# Mutations of a minibinder against a response regulator receiver protein

The target was a response regulator receiver protein from Methanomicrobiales.

Target sequence: MMRILVTDDSAFQRNIIISILKDYGYEYIEAANGVEAIEAALNHRPNLILLDIYMPDSGGFDFLEEAGRLELGIPVVILTSDIQDTTREKCLELGASGFLNKPVVKDDLLEKISDLVHVG

Starting binder sequence: SLLAQYIDADSPAGQRDLRKLREPFRPFRGETEAELNENFGPFMTAELFDELMEAADRLHARDVREFGPPQ

Structure prediction before any mutation:
């Protein structure tokens, strides 16, 4: 069973994503910040992590750094409204596996999951 | 009332959400329920989308009155 961790400080945006996941038979876990996301990743071992990089207080970058330090080995897809080349390079350097533009659209989400989860 | 399940428009956190959501979702105004469902799944009904945009617009108008137009 495929399990997706959805990390975004906006409950509304999380619920858009979760509705799509439920409709396509994925399990899901929510996190509203980086600390919750680390705990969820360790406790529930998701197959993919969706992460809002611009959560308050650098929480998205802090998550990426900690996930790398802990060697979680779980693909992380960055959710962003706009990505500058330098921010994109930083995320990739920290181990990001891909990117999705917000608002997250169904077909883009499903395509990204298919690309990353079927490989593992 | 549907929106209230997800955003408390009178709270600081809810207002932060509304400010962040207004511009990204603005291009989807005028879409039918079928189009909204196709883009965002069954969560995004036409009623919920309208509530979101109305709440976001009210907050935006209040912000303009208090702080002037955004750049």
């Amino acid at each position: 069973m495929m399990r997706i961790l959805v990390t975004d400080d906006s409950a509304f945006q999380r619920n858009i994503i979760i509705s799509i996941l439920k409709d396509y038979g994925y399990e899901y876990i929510e996190a509203a910040n980086g600390v919750e996301a680390i705990e969820a990743a360790l406790n529930h071992r998701p197959n993919l992590i969706l992460l809002d990089i611009y959560m308050p207080d650098s929480g998205g970058f802090d998550f990426l750094e900690e996930a790398g330090r802990l060697e979680l080995g779980i693909p992380v897809v960055i959710l962003t409204s706009d990505i500058q080349d330098t921010t994109r390079e930083k995320c990739l350097e920290l181990g990001a596996s891909g990117f999705l533009n917000k608002p997250v659209v169904k077909d883009d989400l499903l395509e990204k999951i298919s690309d990353l989860v079927h490989v593992g | 009332s549907l929106l209230a399940q997800y955003i408390d428009a009178d709270s600081p956190a809810g207002q932060r959400d509304l400010r962040k959501l207004r511009e990204p979702f603005r291009p989807f105004r005028g879409e039918t329920e079928a189009e909204l469902n196709e883009n965002f799944g069954p969560f995004m009904t036409a009623e919920l989308f309208d509530e979101l945009m109305e709440a976001a617009d009210r907050l935006h108008a209040r912000d303009v009155r208090e702080f002037g137009p955004p750049q």

All structures and binding effects described here were computed, and experiments would be needed to confirm them.

## Round 1

Binder tyrosine 6 was mutated to glutamate and phenylalanine 25 to histidine. Tyr6 had rested against target Phe12 and Asn15, and Phe25 against target Ile16 and Pro103. With both mutations in place, predicted binding fell sharply, and the starting design was kept.

No reliable complex was modelled. Placing polar groups against mostly nonpolar surface was probably costly, although neither mutation was tested alone.

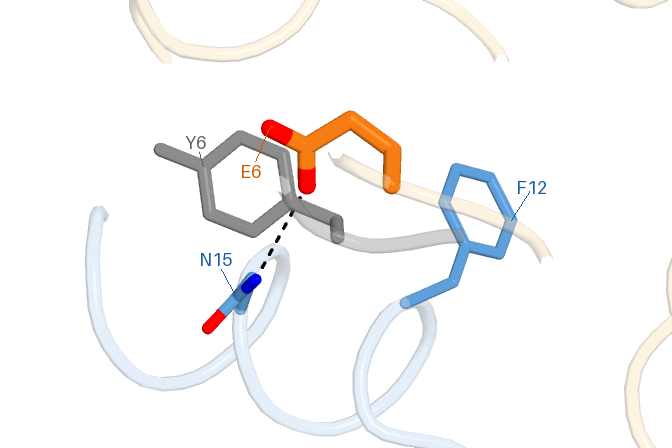
Tyrosine 6 to glutamate near target Phe12 and Asn15, with the old side chain gray, the new one orange and target residues blue. Throughout, dashed lines are the polar contacts of just the one model drawn; some don't hold up in repeat predictions, and the text doesn't count them.

## Round 2

Binder leucine 3, which touched target Phe12, was mutated to glycine, and glutamate 38 to isoleucine. Glu38 had formed a salt bridge with target Lys106 while lying near the like-charged Asp107. The computed verdict on binding was much worse, and the pair was discarded.

The binder's placement became uncertain. Loss of the leucine contact, the salt bridge or both may have been responsible.

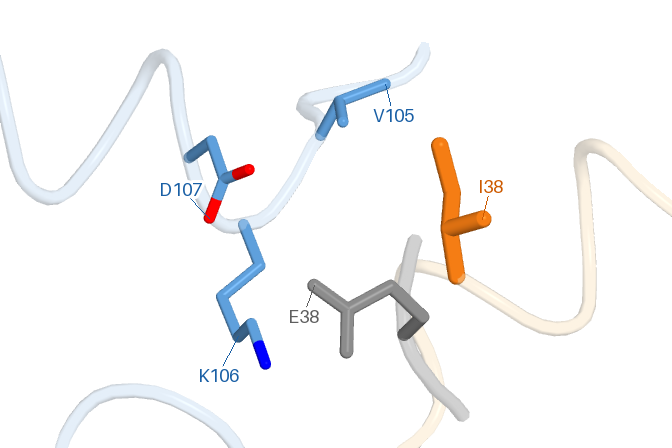
Glutamate 38 to isoleucine, overlaid on the earlier design's pose, with target Val105, Lys106 and Asp107.

## Round 3

Binder phenylalanine 40, in helix 2, was mutated to asparagine. Its ring had lain against target Ile16, Pro103, Val104 and Val105. The mutation severely compromised predicted affinity and was dropped.

No well-defined binding mode emerged. A small polar amide was probably a poor match for this hydrophobic patch.

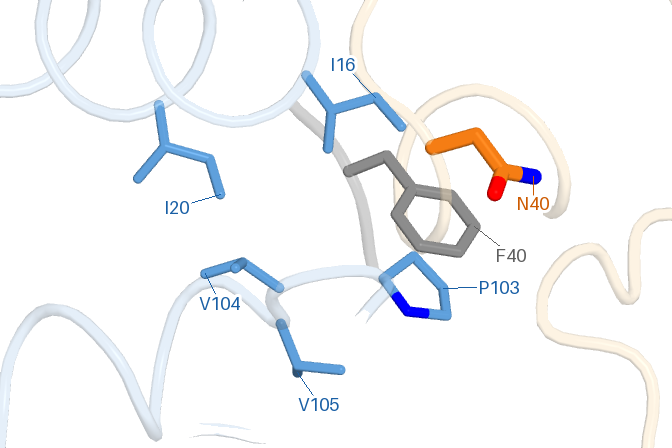
Phenylalanine 40 to asparagine, with target Ile16, Ile20, Pro103, Val104 and Val105.

## Round 4

Binder asparagine 39, in helix 2, was mutated to tyrosine. Its backbone had been hydrogen-bonded to that of target Lys106. Following this mutation, the binder was expected to bind far less tightly, so Asn39 stayed.

The complex could not be modelled with confidence. Tyrosine has the same backbone groups, so the original contact did not explain the result, though asparagine may have favored the local conformation that the bond required.

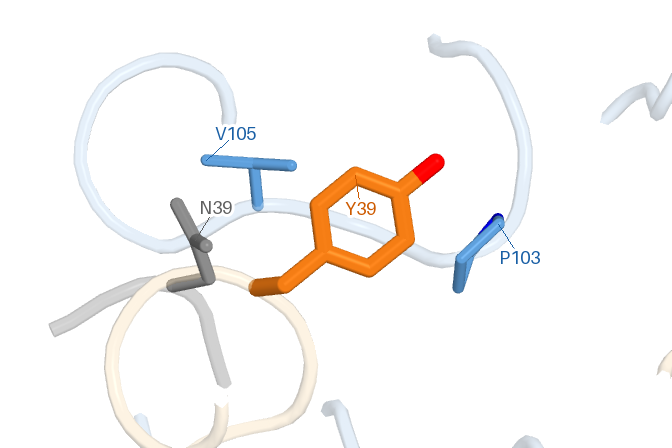
Asparagine 39 to tyrosine, with target Pro103 and Val105.

## Round 5

Binder leucine 48, which contacted target Phe12 from helix 3, was mutated to tryptophan. With tryptophan in place, modelled binding fell steeply, and leucine was retained.

Trp48 still touched Phe12, and binder Phe28 reached target Val105. However, binder Leu21, Phe40 and Phe43 lost contact with target Gln13, Ile16 and Phe12, respectively, suggesting that the bulky indole displaced its neighbors.

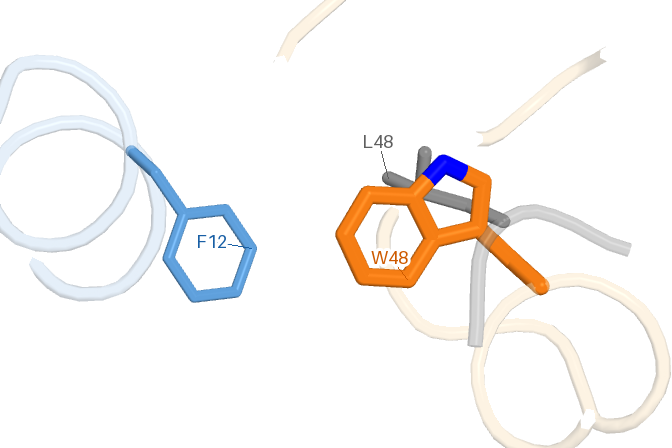
Leucine 48 to tryptophan, with target Phe12.

## Round 6

Binder asparagine 37, a helix 2 residue with no persistent target contact, was mutated to glutamine. The predicted binding verdict was an improvement, and this variant became the best design so far.

Gln37 made no lasting contact either, but binder Arg16 gained a salt bridge with target Asp9, and binder Pro42 met target Ser19. The benefit was presumably indirect, perhaps reflecting glutamine's greater preference for helices.

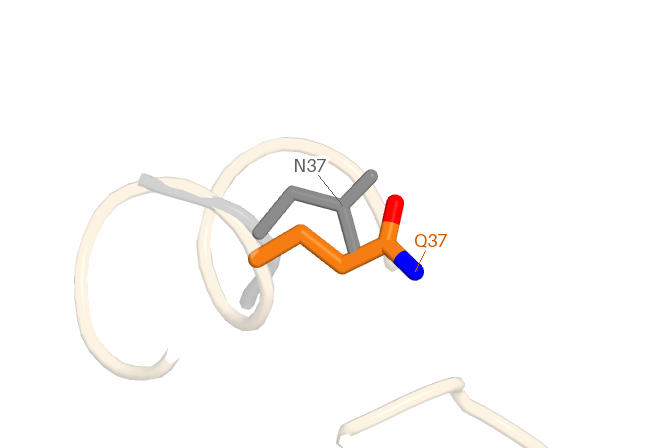
Asparagine 37 to glutamine, with no target residue close enough to be drawn.

## Round 7

Binder phenylalanine 40, seated on the target patch around Pro103, Val104 and Val105, was mutated to tyrosine. The mutation greatly compromised computed affinity relative to the Gln37 design and was rejected.

No dependable bound structure was obtained. Since tyrosine adds only a hydroxyl, this result and that for asparagine suggested a closely fitting site intolerant of polar groups.

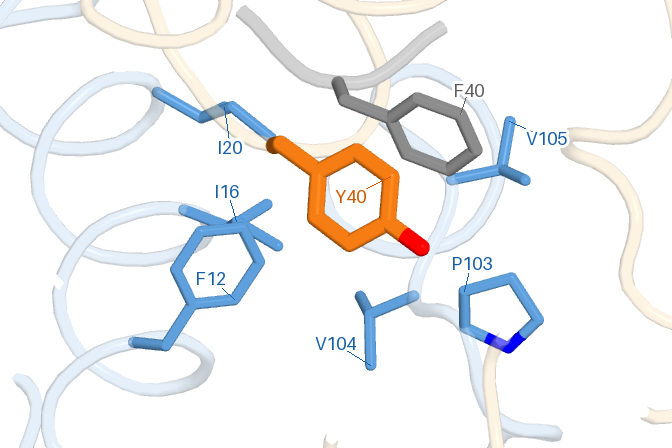
Phenylalanine 40 to tyrosine, overlaid on the earlier design's pose, with target Phe12, Ile16, Ile20, Pro103, Val104 and Val105.

## Round 8

Binder phenylalanine 25, which leaned on target Ile16 and Pro103 from helix 1, was mutated to glycine. Following the mutation, the binder was predicted to bind much less tightly, and Phe25 was kept.

Its position on the target was unresolved. Glycine removed the hydrophobic ring and may also have loosened the helix.

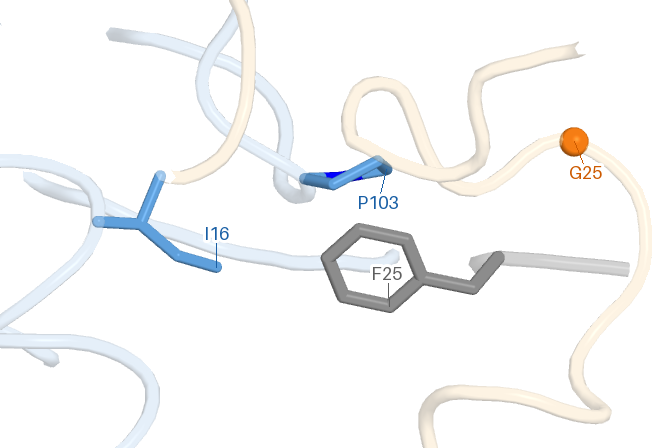
Phenylalanine 25 to glycine, overlaid on the earlier design's pose, with target Ile16 and Pro103.

## Round 9

Binder phenylalanine 43, a loop residue lying against target Phe12, Asn15 and Ile16, was mutated to asparagine. With asparagine in place, predicted binding dropped sharply, and the variant was set aside.

The modelled complex was too uncertain to assign contacts. The short polar side chain probably could not cover the target's Phe12 and Ile16.

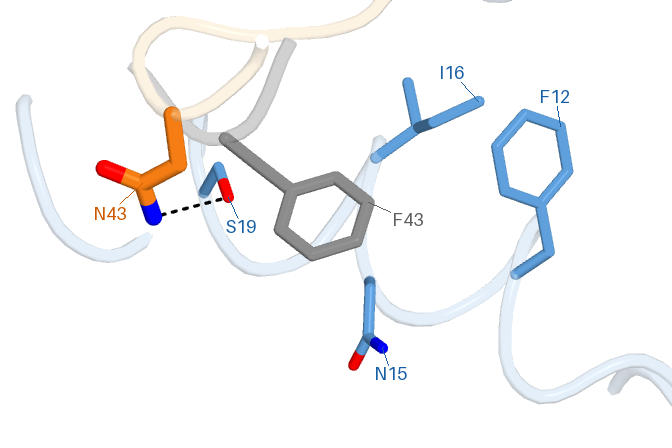
Phenylalanine 43 to asparagine, with target Phe12, Asn15, Ile16 and Ser19.

## Round 10

Binder methionine 44, which touched target Phe12 and Ile16 from the same loop, was mutated to tyrosine. The verdict on modelled binding was far worse, so methionine remained.

Tyr44 touched the same residues, leaving the loss unexplained by contacts. A rigid ring may have fitted less well than flexible methionine.

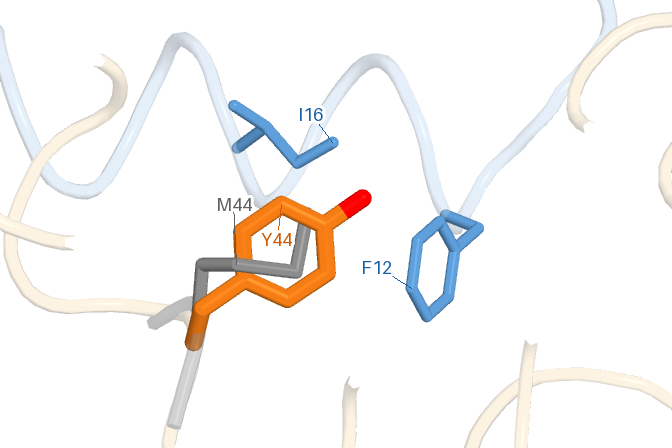
Methionine 44 to tyrosine, with target Phe12 and Ile16.

## Round 11

Binder tyrosine 6 was mutated to asparagine and proline 70 to alanine, both in loops. Tyr6 had contacted target Phe12 and Asn15, whereas Pro70 had no stable target partner. The mutations strongly compromised predicted affinity and were not kept.

Asn6 retained only Phe12, and Ala70 remained unengaged. Binder Leu3, Leu21 and Pro24 lost target Phe12, Gln13 and Pro103, respectively, while binder Phe28 gained target Val105 and binder Phe43 gained target Ser19. Removal of the tyrosine ring was the likelier cause, but it was not isolated.

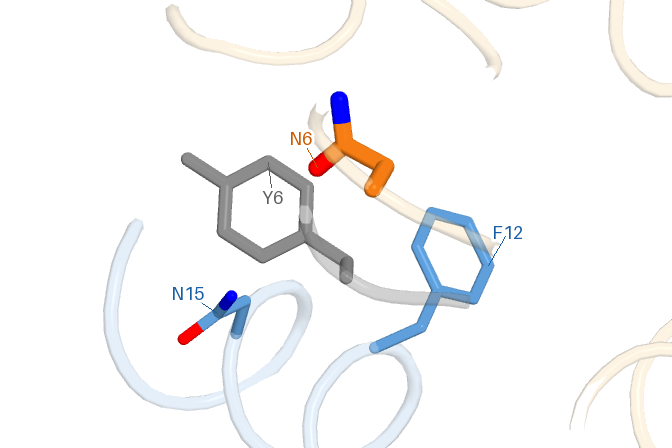
Tyrosine 6 to asparagine, with target Phe12 and Asn15.

## Round 12

Binder phenylalanine 43 and leucine 52 were each mutated to tyrosine. Phe43 had covered target Phe12, Asn15 and Ile16, and Leu52 had met Phe12 from helix 3. Following these mutations, the binder was expected to bind less tightly, and neither was carried forward.

Tyr43 hydrogen-bonded to target Asn15 and touched Ile16 and Ser19 but left Phe12, which Tyr52 still contacted. Binder Lys20 gained a salt bridge with target Asp8, and binder Leu21 and Phe25 reached target Lys102 and Phe12, respectively. These additions apparently did not offset altered packing around Phe12, for which either mutation could have been responsible.

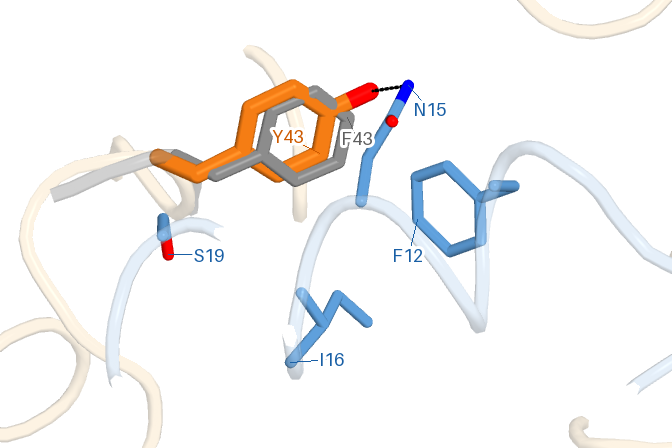
Phenylalanine 43 to tyrosine, with target Phe12, Asn15, Ile16 and Ser19.

## Round 13

Binder lysine 20, in helix 1, was mutated to arginine. It had formed salt bridges with target Asp9 and Asp52, close to the like-charged Lys102. With arginine in place, computed binding rose, and Arg20 joined Gln37 in the best design so far.

Arg20 kept the same partners, and binder Arg16 gained a hydrogen bond to the backbone of target Tyr54. The broader guanidinium group may have engaged the acidic site more effectively.

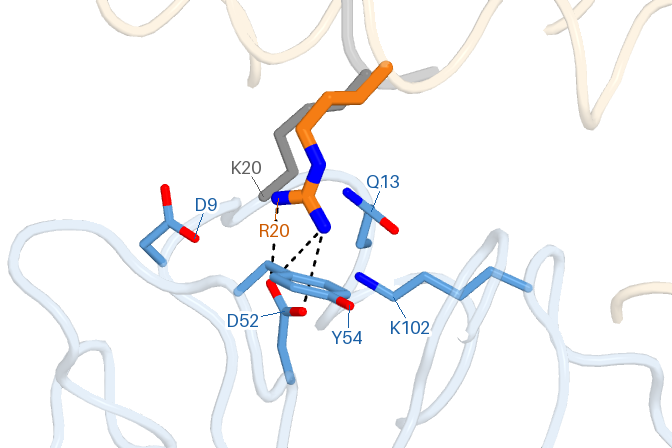
Lysine 20 to arginine, with target Asp9, Gln13, Asp52, Tyr54 and Lys102.

## Round 14

Binder isoleucine 7, a loop residue touching target Phe12, was mutated to tryptophan. The predicted binding verdict was much worse, and isoleucine was retained.

Trp7 still met Phe12, while binder Pro24 gained target Ser81 and binder Phe28 gained target Pro103 and Val105. However, binder Leu3 left Phe12, and target Ser19 lost its contact with binder Pro42 and its hydrogen bond to the backbone of binder Phe43. The larger ring probably shifted the binder's seating.

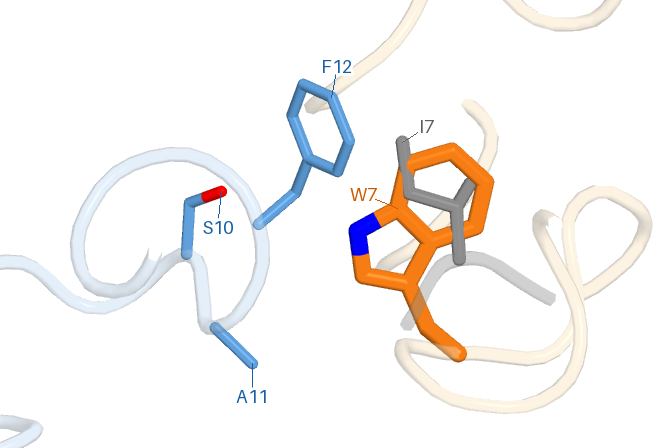
Isoleucine 7 to tryptophan, with target Ser10, Ala11 and Phe12.

## Round 15

Binder proline 24 was mutated to glutamine and phenylalanine 67 to histidine. Pro24, in helix 1, had touched target Pro103, while Phe67, in helix 3, had no consistent target contact. The mutations boosted predicted affinity, and both entered the best design so far.

Gln24 hydrogen-bonded to target Gln13 and lay against Lys102 and Pro103, and binder Asp17 no longer sat near the like-charged target Asp9. His67 stayed off the interface, making Gln24 the more plausible contributor, although the effects were not separated.

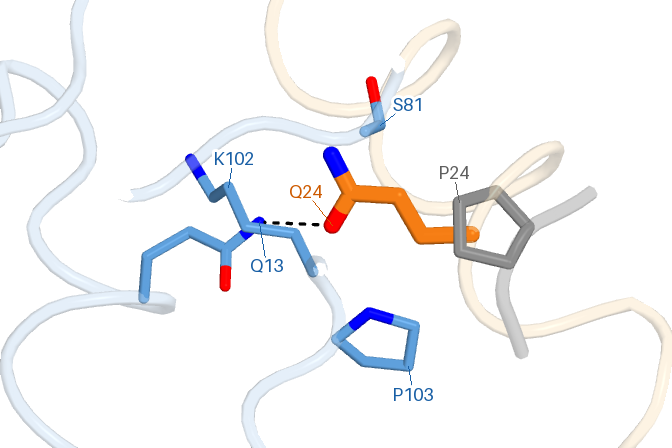
Proline 24 to glutamine, with target Gln13, Ser81, Lys102 and Pro103.

## Round 16

Binder phenylalanine 43 was mutated to isoleucine and leucine 52 to phenylalanine. Both had touched target Phe12, and Phe43 had also contacted target Asn15 and Ile16, with a backbone hydrogen bond to Ser19. Following these mutations, the binder was predicted to bind less tightly, and the pair was discarded.

Ile43 lay against target Asn15, Ile16 and Ser19 but lost Phe12 and the hydrogen bond, while Phe52 kept Phe12. Binder Asn39 gained target Val105, but binder Leu3 and Pro42 lost target Phe12 and Asp23, respectively. As in round 12, disturbed packing around Phe12 was a plausible cause that could not be assigned to one mutation.

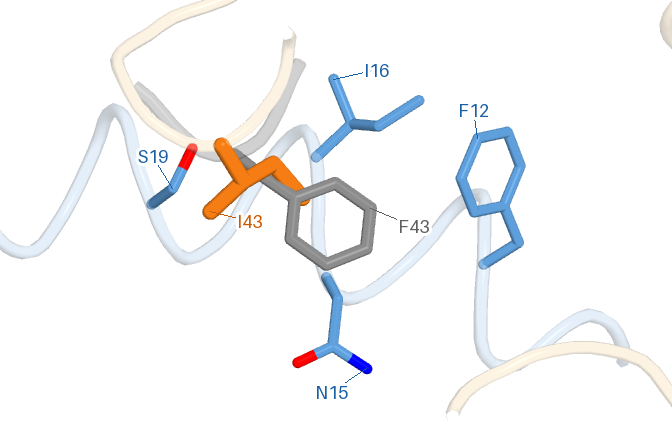
Phenylalanine 43 to isoleucine, with target Phe12, Asn15, Ile16 and Ser19.

## Final design and target preferences

The best design overall came from round 15 and carried Arg20, Gln24, Gln37 and His67. Its interface was modelled with confidence, and its predicted binding was far better than that of the starting design.

Final binder sequence: SLLAQYIDADSPAGQRDLRRLREQFRPFRGETEAELQENFGPFMTAELFDELMEAADRLHARDVREHGPPQ

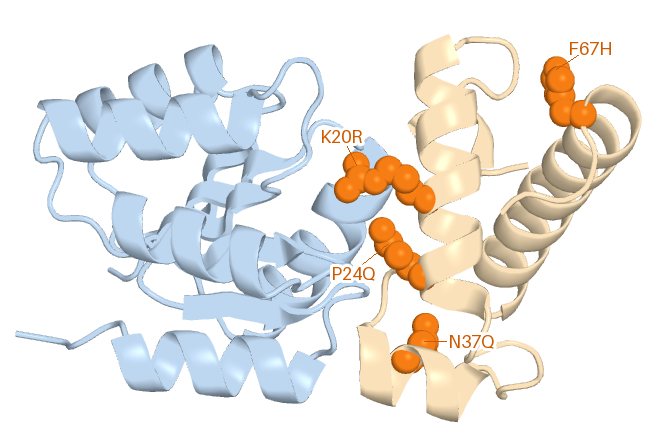
The final complex, with the target pale blue, the binder pale orange and side chains that differ from the start as orange spheres.

The predictions favored a close hydrophobic fit around target Phe12, supplied by binder Leu3, Tyr6, Ile7, Leu21, Phe43, Met44, Leu48 and Leu52. Phenylalanine was also preferred at binder positions 25 and 40, covering the target patch formed by Ile16 and Pro103 to Val105.

Among polar contacts, the favored design placed binder Arg16 and Arg20 against target Asp9 and Asp52, and binder Gln24 against target Gln13. It held target Lys106 through the charge of binder Glu38 and the backbone of Asn39, while glutamine at binder position 37 appeared to help indirectly.

The predictions disfavored tryptophan at binder positions 7 and 48, tyrosine at 39, 40 and 44, asparagine at 40 and 43, and glycine at 25. Overall, they favored preserving the size and nonpolar character of the central side chains while refining the polar residues around them.